# Swapping residues in a nanobody against lysozyme

The target is lysozyme: MPPGELRMGDLGLDLIRHFEGFESEAYQDSVGVWTIGYGHTSNVRSGMVVTDGEAAQLLRGDVRDSAVAVQRRVEVPMLQQEFDALVSWTFNLGQGNLKASTLLKELNAGEHGKVPNEMRRWTRAGGEILDGLVRRRNSEANLWATGELKFDA

The starting nanobody, numbered sequentially along its chain: QVQLQESGGGLVQAGGSLRLSCAASGRTVILRNAAWFRQTPGKEREFVAAIIGPDGDTLYADSVKGRLTISRGNAKNTVSLQMNVLKPDDTAVYYCAAFRGYNFFELLYWGQGTQVTVSS

The predicted pose of the binder on its target:
Amino acid sequence: MPPGELRMGDLGLDLIRHFEGFESEAYQDSVGVWTIGYGHTSNVRSGMVVTDGEAAQLLRGDVRDSAVAVQRRVEVPMLQQEFDALVSWTFNLGQGNLKASTLLKELNAGEHGKVPNEMRRWTRAGGEILDGLVRRRNSEANLWATGELKFDA
Amino acid sequence: QVQLQESGGGLVQAGGSLRLSCAASGRTVILRNAAWFRQTPGKEREFVAAIIGPDGDTLYADSVKGRLTISRGNAKNTVSLQMNVLKPDDTAVYYCAAFRGYNFFELLYWGQGTQVTVSS
Repeated sequence: MPPGELRMGDLGLDLIRHFEGFESEAYQDSVGVWTIGYGHTSNVRSGMVVTDGEAAQLLRGDVRDSAVAVQRRVEVPMLQQEFDALVSWTFNLGQGNLKASTLLKELNAGEHGKVPNEMRRWTRAGGEILDGLVRRRNSEANLWATGELKFDA
Repeated sequence: QVQLQESGGGLVQAGGSLRLSCAASGRTVILRNAAWFRQTPGKEREFVAAIIGPDGDTLYADSVKGRLTISRGNAKNTVSLQMNVLKPDDTAVYYCAAFRGYNFFELLYWGQGTQVTVSS
């Protein structure tokens, strides 16, 4: 399917929800930014409360820019599961990293089978491999390859 | 801006144990991303340990692996550093830091520091 016809599906959103964690009440993150739901920060103020369903809707809006970036940058057909996995990856790592990645270069060369391993390369924080990023990349790579969500412990 | 306050420093004999705590100002803070650094006079601050992300993944400097343990406190706005088998070389001012995202060496917000002194 052409990337411009794809939209973020529920499996992709469920993957993000798993790794972002849920907070029903507004809180300040480690640097003081007001946050709620699955990492939503726009127009959040003290005392706000959301249901899980409301937070899921906020997340759907929050991933839109990443979905658009994938639609614009990928020049080859994709499966829905591949789109979902790459939007999740891009949401976590940023559009600049998508643009600069060997992942995107290989994908646009038609090398869909190389993408899972390229996803797994992005596991560092502060120059060190972080186990949480390893787990997240593995789930994204598995969704790409199999169409199923799996979460390592 | 989040303000951080360390506590639990002091004097301890070599081989002993100490627990440091760091609290962010305000009960509305969830301190998910935090690190401990230490500094001896005349040297730059040295990374000790970090705890990152919703899963609480940890990272340690090689010099402290197996002896020091970073964890989240009972209150969501706190983190702690359990220090075991202390050596005189562990003597330093220990600083708590908070950060956003996975680039924890960028945009660090520092506490005031607490002195740890390990006597032989």

All structures and outcomes here are a structural model's predictions, plausible but never measured.

## 1. Asp57Val/Phe105Gly

The binder's Asp57, in CDR2, forms a salt bridge with target Arg135, hydrogen-bonds to the Gly132 backbone and touches Leu130. Its Phe105, in CDR3, rests on target Gly126. Does Asp57Val/Phe105Gly gain or lose affinity compared with the starting design?

It loses a great deal of predicted affinity, and the start remains the incumbent. No reliable binding position emerges. Valine cannot replace the aspartate's polar bonds and glycine may loosen CDR3, so either swap could be responsible.

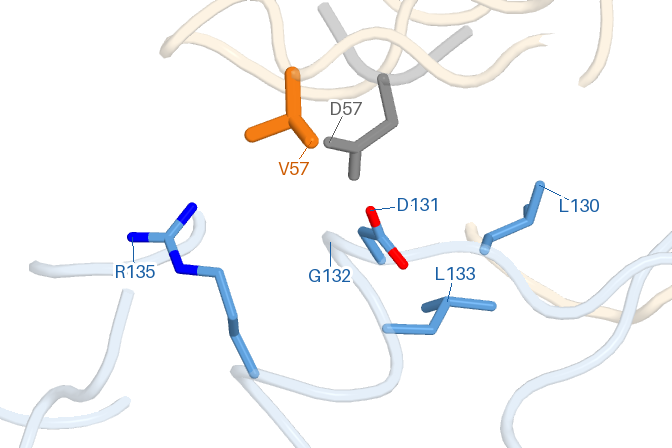
Asp57Val near target Leu130, Gly132 and Arg135, with the old side chain gray, the new one orange and target residues blue. Throughout, dashed lines are the polar contacts of just the one model drawn; the text goes by what most predictions agree on, which may be fewer bonds.

## 2. Tyr102Leu

In CDR3, Tyr102 lies against target Ala125, Leu130 and Leu133 and shares a backbone hydrogen bond with Gly126. Would Tyr102Leu be preferred over the incumbent?

No; neither is predicted to bind better, so tyrosine stays. Leucine retains only the Ala125 and Leu133 contacts, which apparently cover enough of this hydrophobic patch.

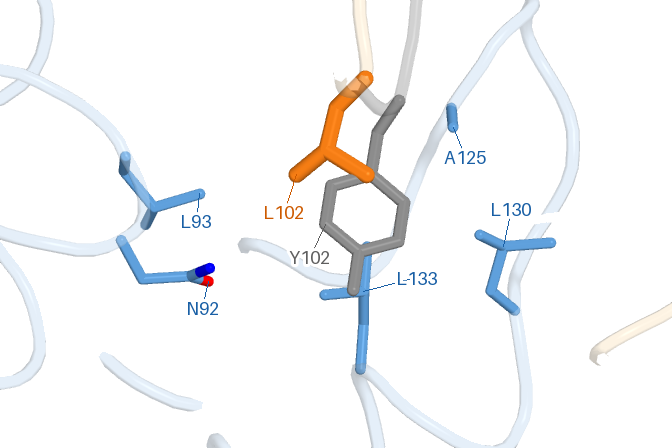
Tyr102Leu beside target Ala125, Leu130 and Leu133.

## 3. Ile30Leu

Ile30 of CDR1 sits against target Glu23 and Tyr27, its backbone hydrogen-bonded to that of Gln28. Does Ile30Leu make the binder less effective?

Yes, far less effective by prediction, and the swap is dropped. The mutant cannot be placed with confidence. Since the two side chains are equal in size, the position of the branch probably matters.

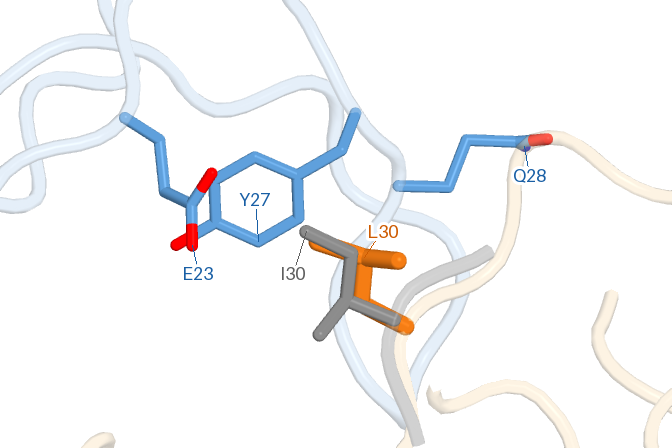
Ile30Leu with target Glu23, Tyr27 and Gln28.

## 4. Ile52Phe/Asp57Glu

Both CDR2 residues touch target Leu130, and the aspartate also bonds to Gly132 and Arg135. Is Ile52Phe/Asp57Glu an improvement or a regression?

A predicted regression, so the incumbent stands. Both new residues still meet Leu130, and binder Phe105 picks up target Ala125. The glutamate hydrogen-bonds to the backbone of target Asp131 and Gly132, but loses the salt bridge and approaches Asp131's negative charge. Trading attraction for repulsion is a likely cause, though the phenylalanine may contribute.

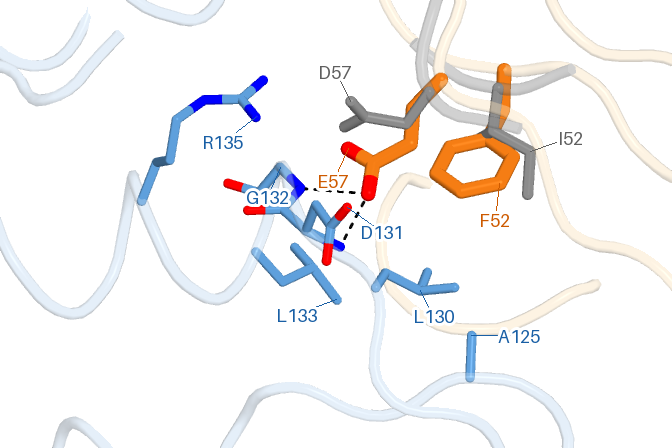
Ile52Phe/Asp57Glu near target Leu130, Asp131, Gly132 and Arg135.

## 5. Leu59Phe

Leu59, in CDR2, leans on target Glu128. Would the Leu59Phe mutant outcompete the incumbent?

No, it is expected to lose by a wide margin and is set aside. Its docking is too uncertain to assign contacts, but a rigid aromatic ring may not fit where leucine does.

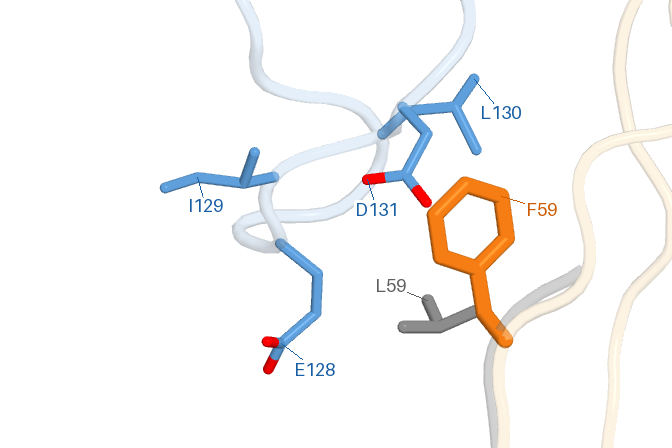
Leu59Phe laid onto the earlier design's pose, near target Glu128, Ile129 and Leu130.

## 6. Val29Tyr

Val29 of CDR1 only grazes target Gln28 and Asp29. Is Val29Tyr beneficial, detrimental or neutral?

Strongly detrimental to predicted binding, so valine stays. The model finds no convincing arrangement for the complex. A large ring here may disturb the neighbouring binder residues that hold the target's backbone.

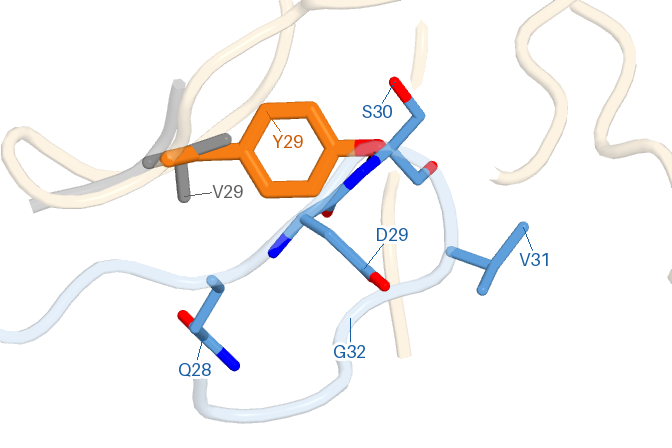
Val29Tyr along the target stretch from Gln28 to Gly32.

## 7. Ala98Ser

Ala98, in CDR3, touches target Ser30. Does Ala98Ser gain or lose affinity compared with the incumbent?

Neither; predicted affinity is about the same, and alanine is retained. Serine keeps the contact and adds a hydrogen bond to the Ser30 backbone. That bond may only repay the cost of taking a hydroxyl out of water.

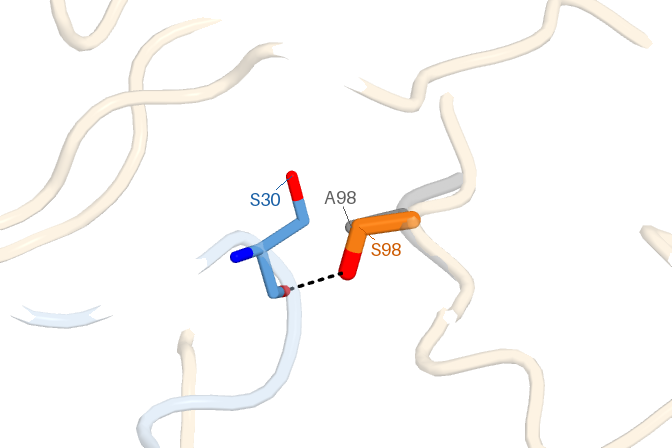
Ala98Ser next to target Ser30.

## 8. Ile52Val/Tyr102Asp

Ile52 of CDR2 meets target Leu130, while Tyr102 of CDR3 covers Ala125, Leu130 and Leu133 and bonds to the Gly126 backbone. Would Ile52Val/Tyr102Asp be preferred for engaging the target?

No, the incumbent is predicted to bind better and stays. Valine hardly reaches Leu130, the new aspartate makes no lasting contact, and binder Asp57 also slips off Leu130. Poorer hydrophobic coverage probably explains the loss, though the swaps' shares cannot be separated.

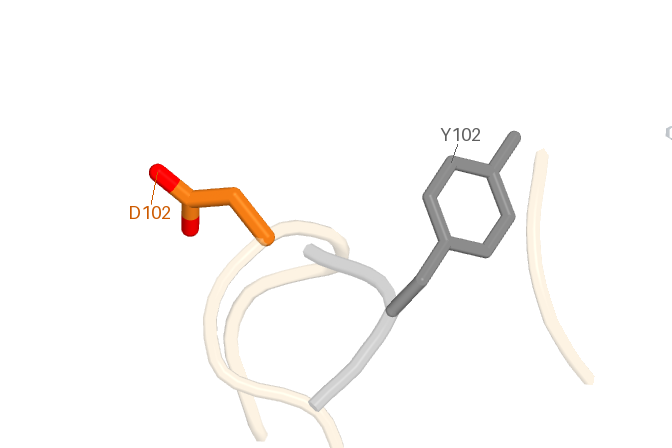
Tyr102Asp with the old binder laid onto the new pose and no target residue close enough to draw.

## 9. Phe104Met

In CDR3, Phe104 rests against target loop residues Ala125 and Gly126. Does Phe104Met render the binder less effective?

No, it is predicted to be more effective, and this mutant becomes the incumbent. Methionine touches only Gly126, so the contacts do not explain the gain. A flexible side chain may settle against the loop more easily than a ring.

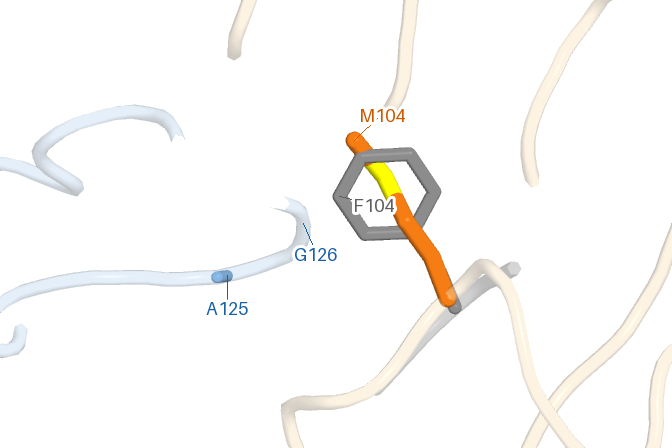
Phe104Met beside target Ala125 and Gly126.

## 10. Ile30Thr

The CDR1 residue Ile30 contacts target Glu23 and Tyr27 and pairs with the Gln28 backbone. In terms of binding, is Ile30Thr an improvement or a regression?

A large computed regression, so isoleucine stays. Threonine preserves the backbone bond and the Tyr27 contact but loses Glu23. It branches like isoleucine while being smaller and more polar. Taken with Ile30Leu, this suggests that the site needs both isoleucine's shape and its nonpolar bulk.

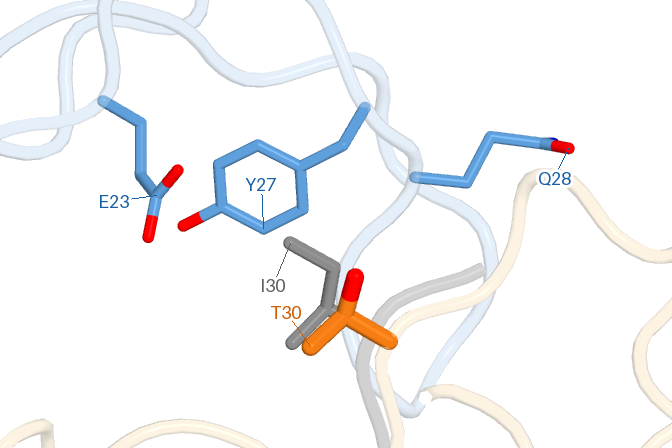
Ile30Thr with target Glu23, Tyr27 and Gln28.

## 11. Asp55Phe/Phe105Asp

Asp55 of CDR2 forms a salt bridge with target Arg135, and Phe105 of CDR3 lies on target Gly126. Would Asp55Phe/Phe105Asp outcompete the incumbent?

Yes, it is predicted to, and both swaps are carried forward. Phe55 gives up the salt bridge to meet target Phe19, while Asp105 has no stable partner. Binder Leu59 gains target Ala125, and binder Tyr102 gains hydrogen bonds to Asn92 and the Gly126 backbone, although binder Asp57 loses its bond to Gly132. The aromatic pairing is an appealing explanation, but neither swap is tested alone.

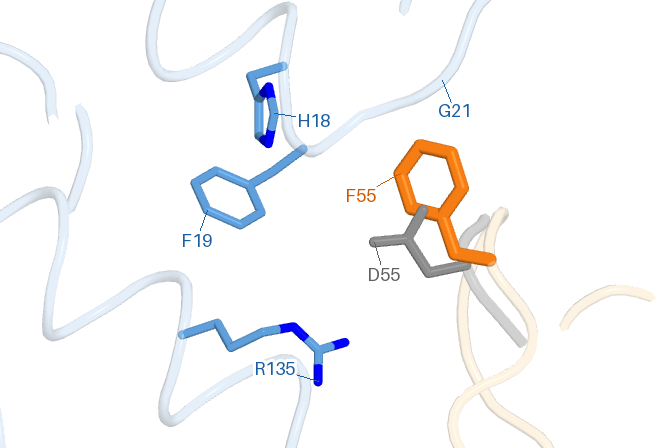
Asp55Phe among target His18, Phe19, Gly21 and Arg135.

## 12. Arg32Tyr

Arg32, in CDR1, makes a salt bridge with target Glu23, a hydrogen bond to Tyr27 and a backbone hydrogen bond to Ser30. Which label fits Arg32Tyr: beneficial, detrimental or neutral?

Detrimental in the model, so arginine remains. Tyrosine hydrogen-bonds to Glu23, touches Tyr27 and keeps the Ser30 bond. Meanwhile, binder Phe55 gains target Gly21 and binder Pro54 loses Glu20. A neutral hydroxyl is probably a poorer partner for Glu23 than a positive charge.

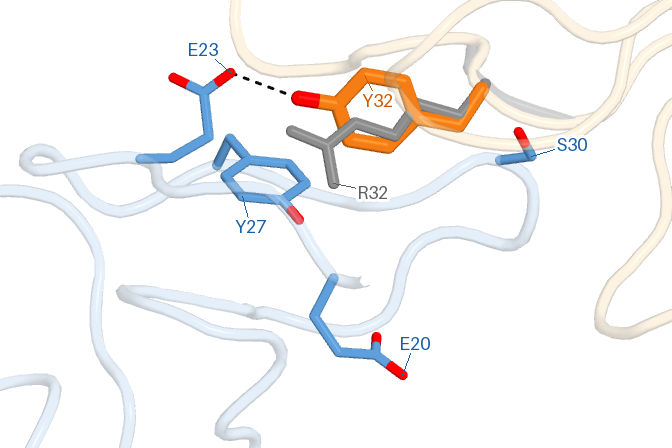
Arg32Tyr near target Glu20, Glu23, Tyr27 and Ser30.

## 13. Val29Trp

Val29 of CDR1 makes only glancing contact with target Gln28 and Asp29. Does Val29Trp gain or lose affinity?

Predicted affinity falls sharply, and the swap is discarded. Tryptophan hydrogen-bonds to target Gln28 and spreads over Gln28, Asp29, Ser30 and Gly32, while the binder's framework Val2 loses target Val31. As with tyrosine, bulk here may distort the surrounding fit by more than new contacts can repay.

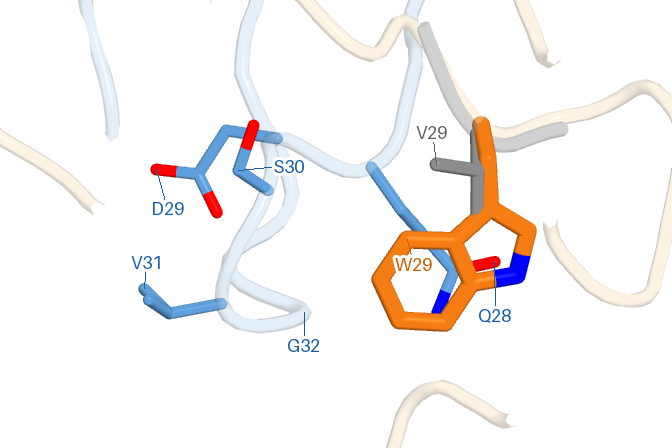
Val29Trp along the target stretch from Gln28 to Gly32.

## 14. Leu107Pro

Leu107, in CDR3, has no persistent contact with the target. Would Leu107Pro be preferred over the incumbent?

Yes, it is predicted to bind better and becomes the incumbent. Proline also stays clear of the target, but binder Met104 and Asp105 gain contact with target Gly126. Binder Leu59 loses Ala125, and binder Tyr102 loses its backbone bond to Gly126. The effect seems indirect, with proline perhaps restricting CDR3 to a useful shape.

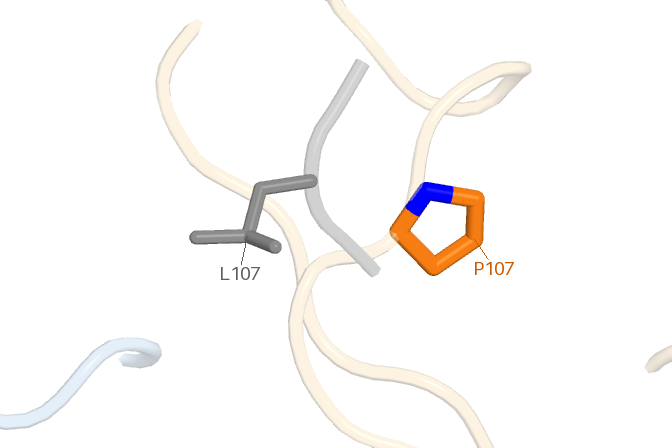
Leu107Pro with the old binder laid onto the new pose and no target residue near enough to show.

## 15. Leu59Pro

Leu59 of CDR2 now touches target Glu128 and Leu130. Does Leu59Pro make the binder less effective?

Yes, modelled binding is weaker, and leucine is kept. Proline holds both contacts. Elsewhere, binder Phe55 gains target His18 and binder Asp57 regains its Gly132 bond, but binder Tyr102 loses its bond to Asn92. That loss may matter, or proline, which lacks a backbone amide hydrogen, may strain the local fold.

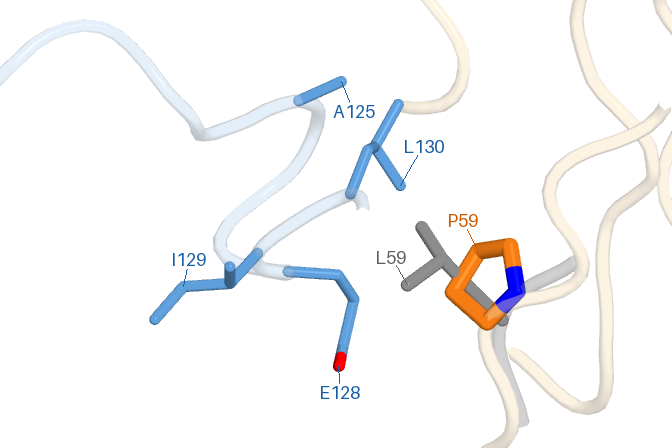
Leu59Pro near target Ala125, Glu128 and Leu130.

## 16. Thr28Asn

The binder's Thr28, in CDR1, rests on target Trp34 and hydrogen-bonds to Gln28 through both backbone and side chain. Is Thr28Asn an improvement or a regression?

Neither; it is predicted to perform on par, so the incumbent stays. Asparagine keeps Trp34 and the backbone pairing but drops the side-chain bond. Binder Arg27 may compensate, gaining a backbone hydrogen bond to Gln28 and contact with Trp34.

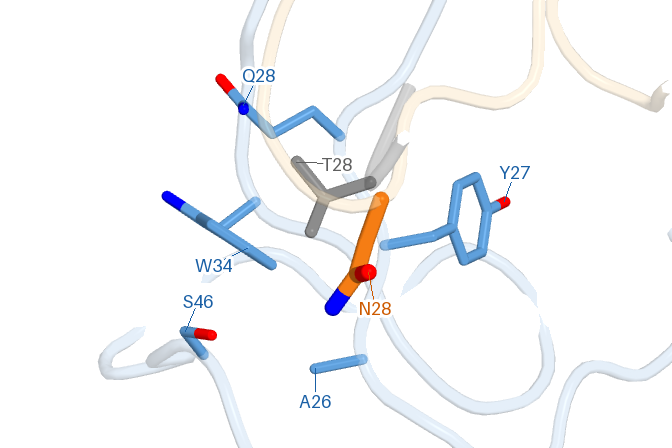
Thr28Asn beside target Tyr27, Gln28 and Trp34.

## 17. Tyr102Ile

Tyr102 of CDR3 now hydrogen-bonds to target Asn92 while covering Ala125, Leu130 and Leu133. Would Tyr102Ile outcompete the incumbent?

No, it is expected to lose heavily, and tyrosine stays. Isoleucine reaches only Leu133, and binder Asp105 loses target Gly126. Leucine is tolerated in the starting design, so a ring is not always required. Isoleucine's branching may cover the patch less well, or the Asn92 bond, absent at the start, may have made tyrosine harder to replace.

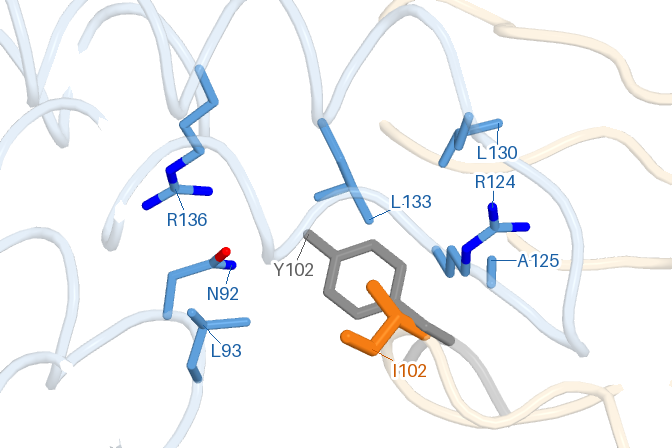
Tyr102Ile among target Asn92, Ala125, Leu130 and Leu133.

## What this lysozyme wants from a binder

The best design carries Asp55Phe/Phe104Met/Phe105Asp/Leu107Pro and is predicted to bind far better than the start, with a confidently modelled interface.

Its sequence: QVQLQESGGGLVQAGGSLRLSCAASGRTVILRNAAWFRQTPGKEREFVAAIIGPFGDTLYADSVKGRLTISRGNAKNTVSLQMNVLKPDDTAVYYCAAFRGYNMDEPLYWGQGTQVTVSS

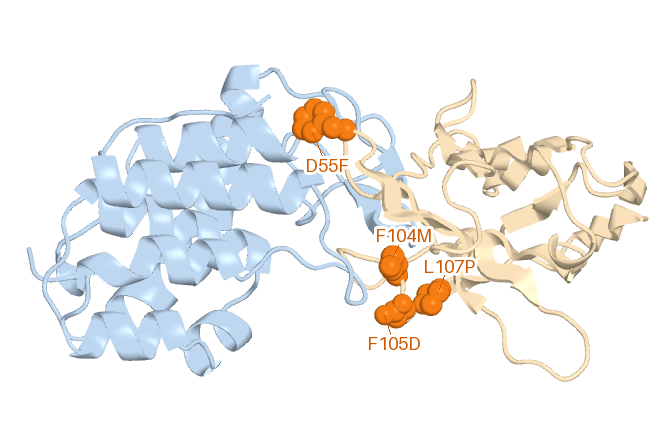
The final complex, with the target pale blue, the binder pale orange and side chains that differ from the start as orange spheres.

The predictions favor leaving CDR1 intact against the target's Glu23 and its Tyr27 to Ser30 stretch. That means a small residue at binder position 29, isoleucine at 30 and positively charged arginine at 32. Position 28 accepts threonine or asparagine.

Around target Ala125, Leu130 and Leu133, they favor hydrophobic cover from binder Ile52, Leu59 and Tyr102, the last also bonding to target Asn92. Binder Asp57 supplies a negative partner for target Arg135, although the evidence at 52 and 57 comes only from paired swaps. In CDR3 they favor flexible methionine at 104 and proline at 107, with alanine or serine at 98. Aromatic Phe55, facing target Phe19, is supported only together with Asp105.

They disfavor large rings at binder position 29, even conservative swaps at 30, tyrosine at 32, phenylalanine or proline at 59, and isoleucine at 102. Added contacts alone are a poor guide: here the predictions seem to reward side chains that fit and loops that sit well.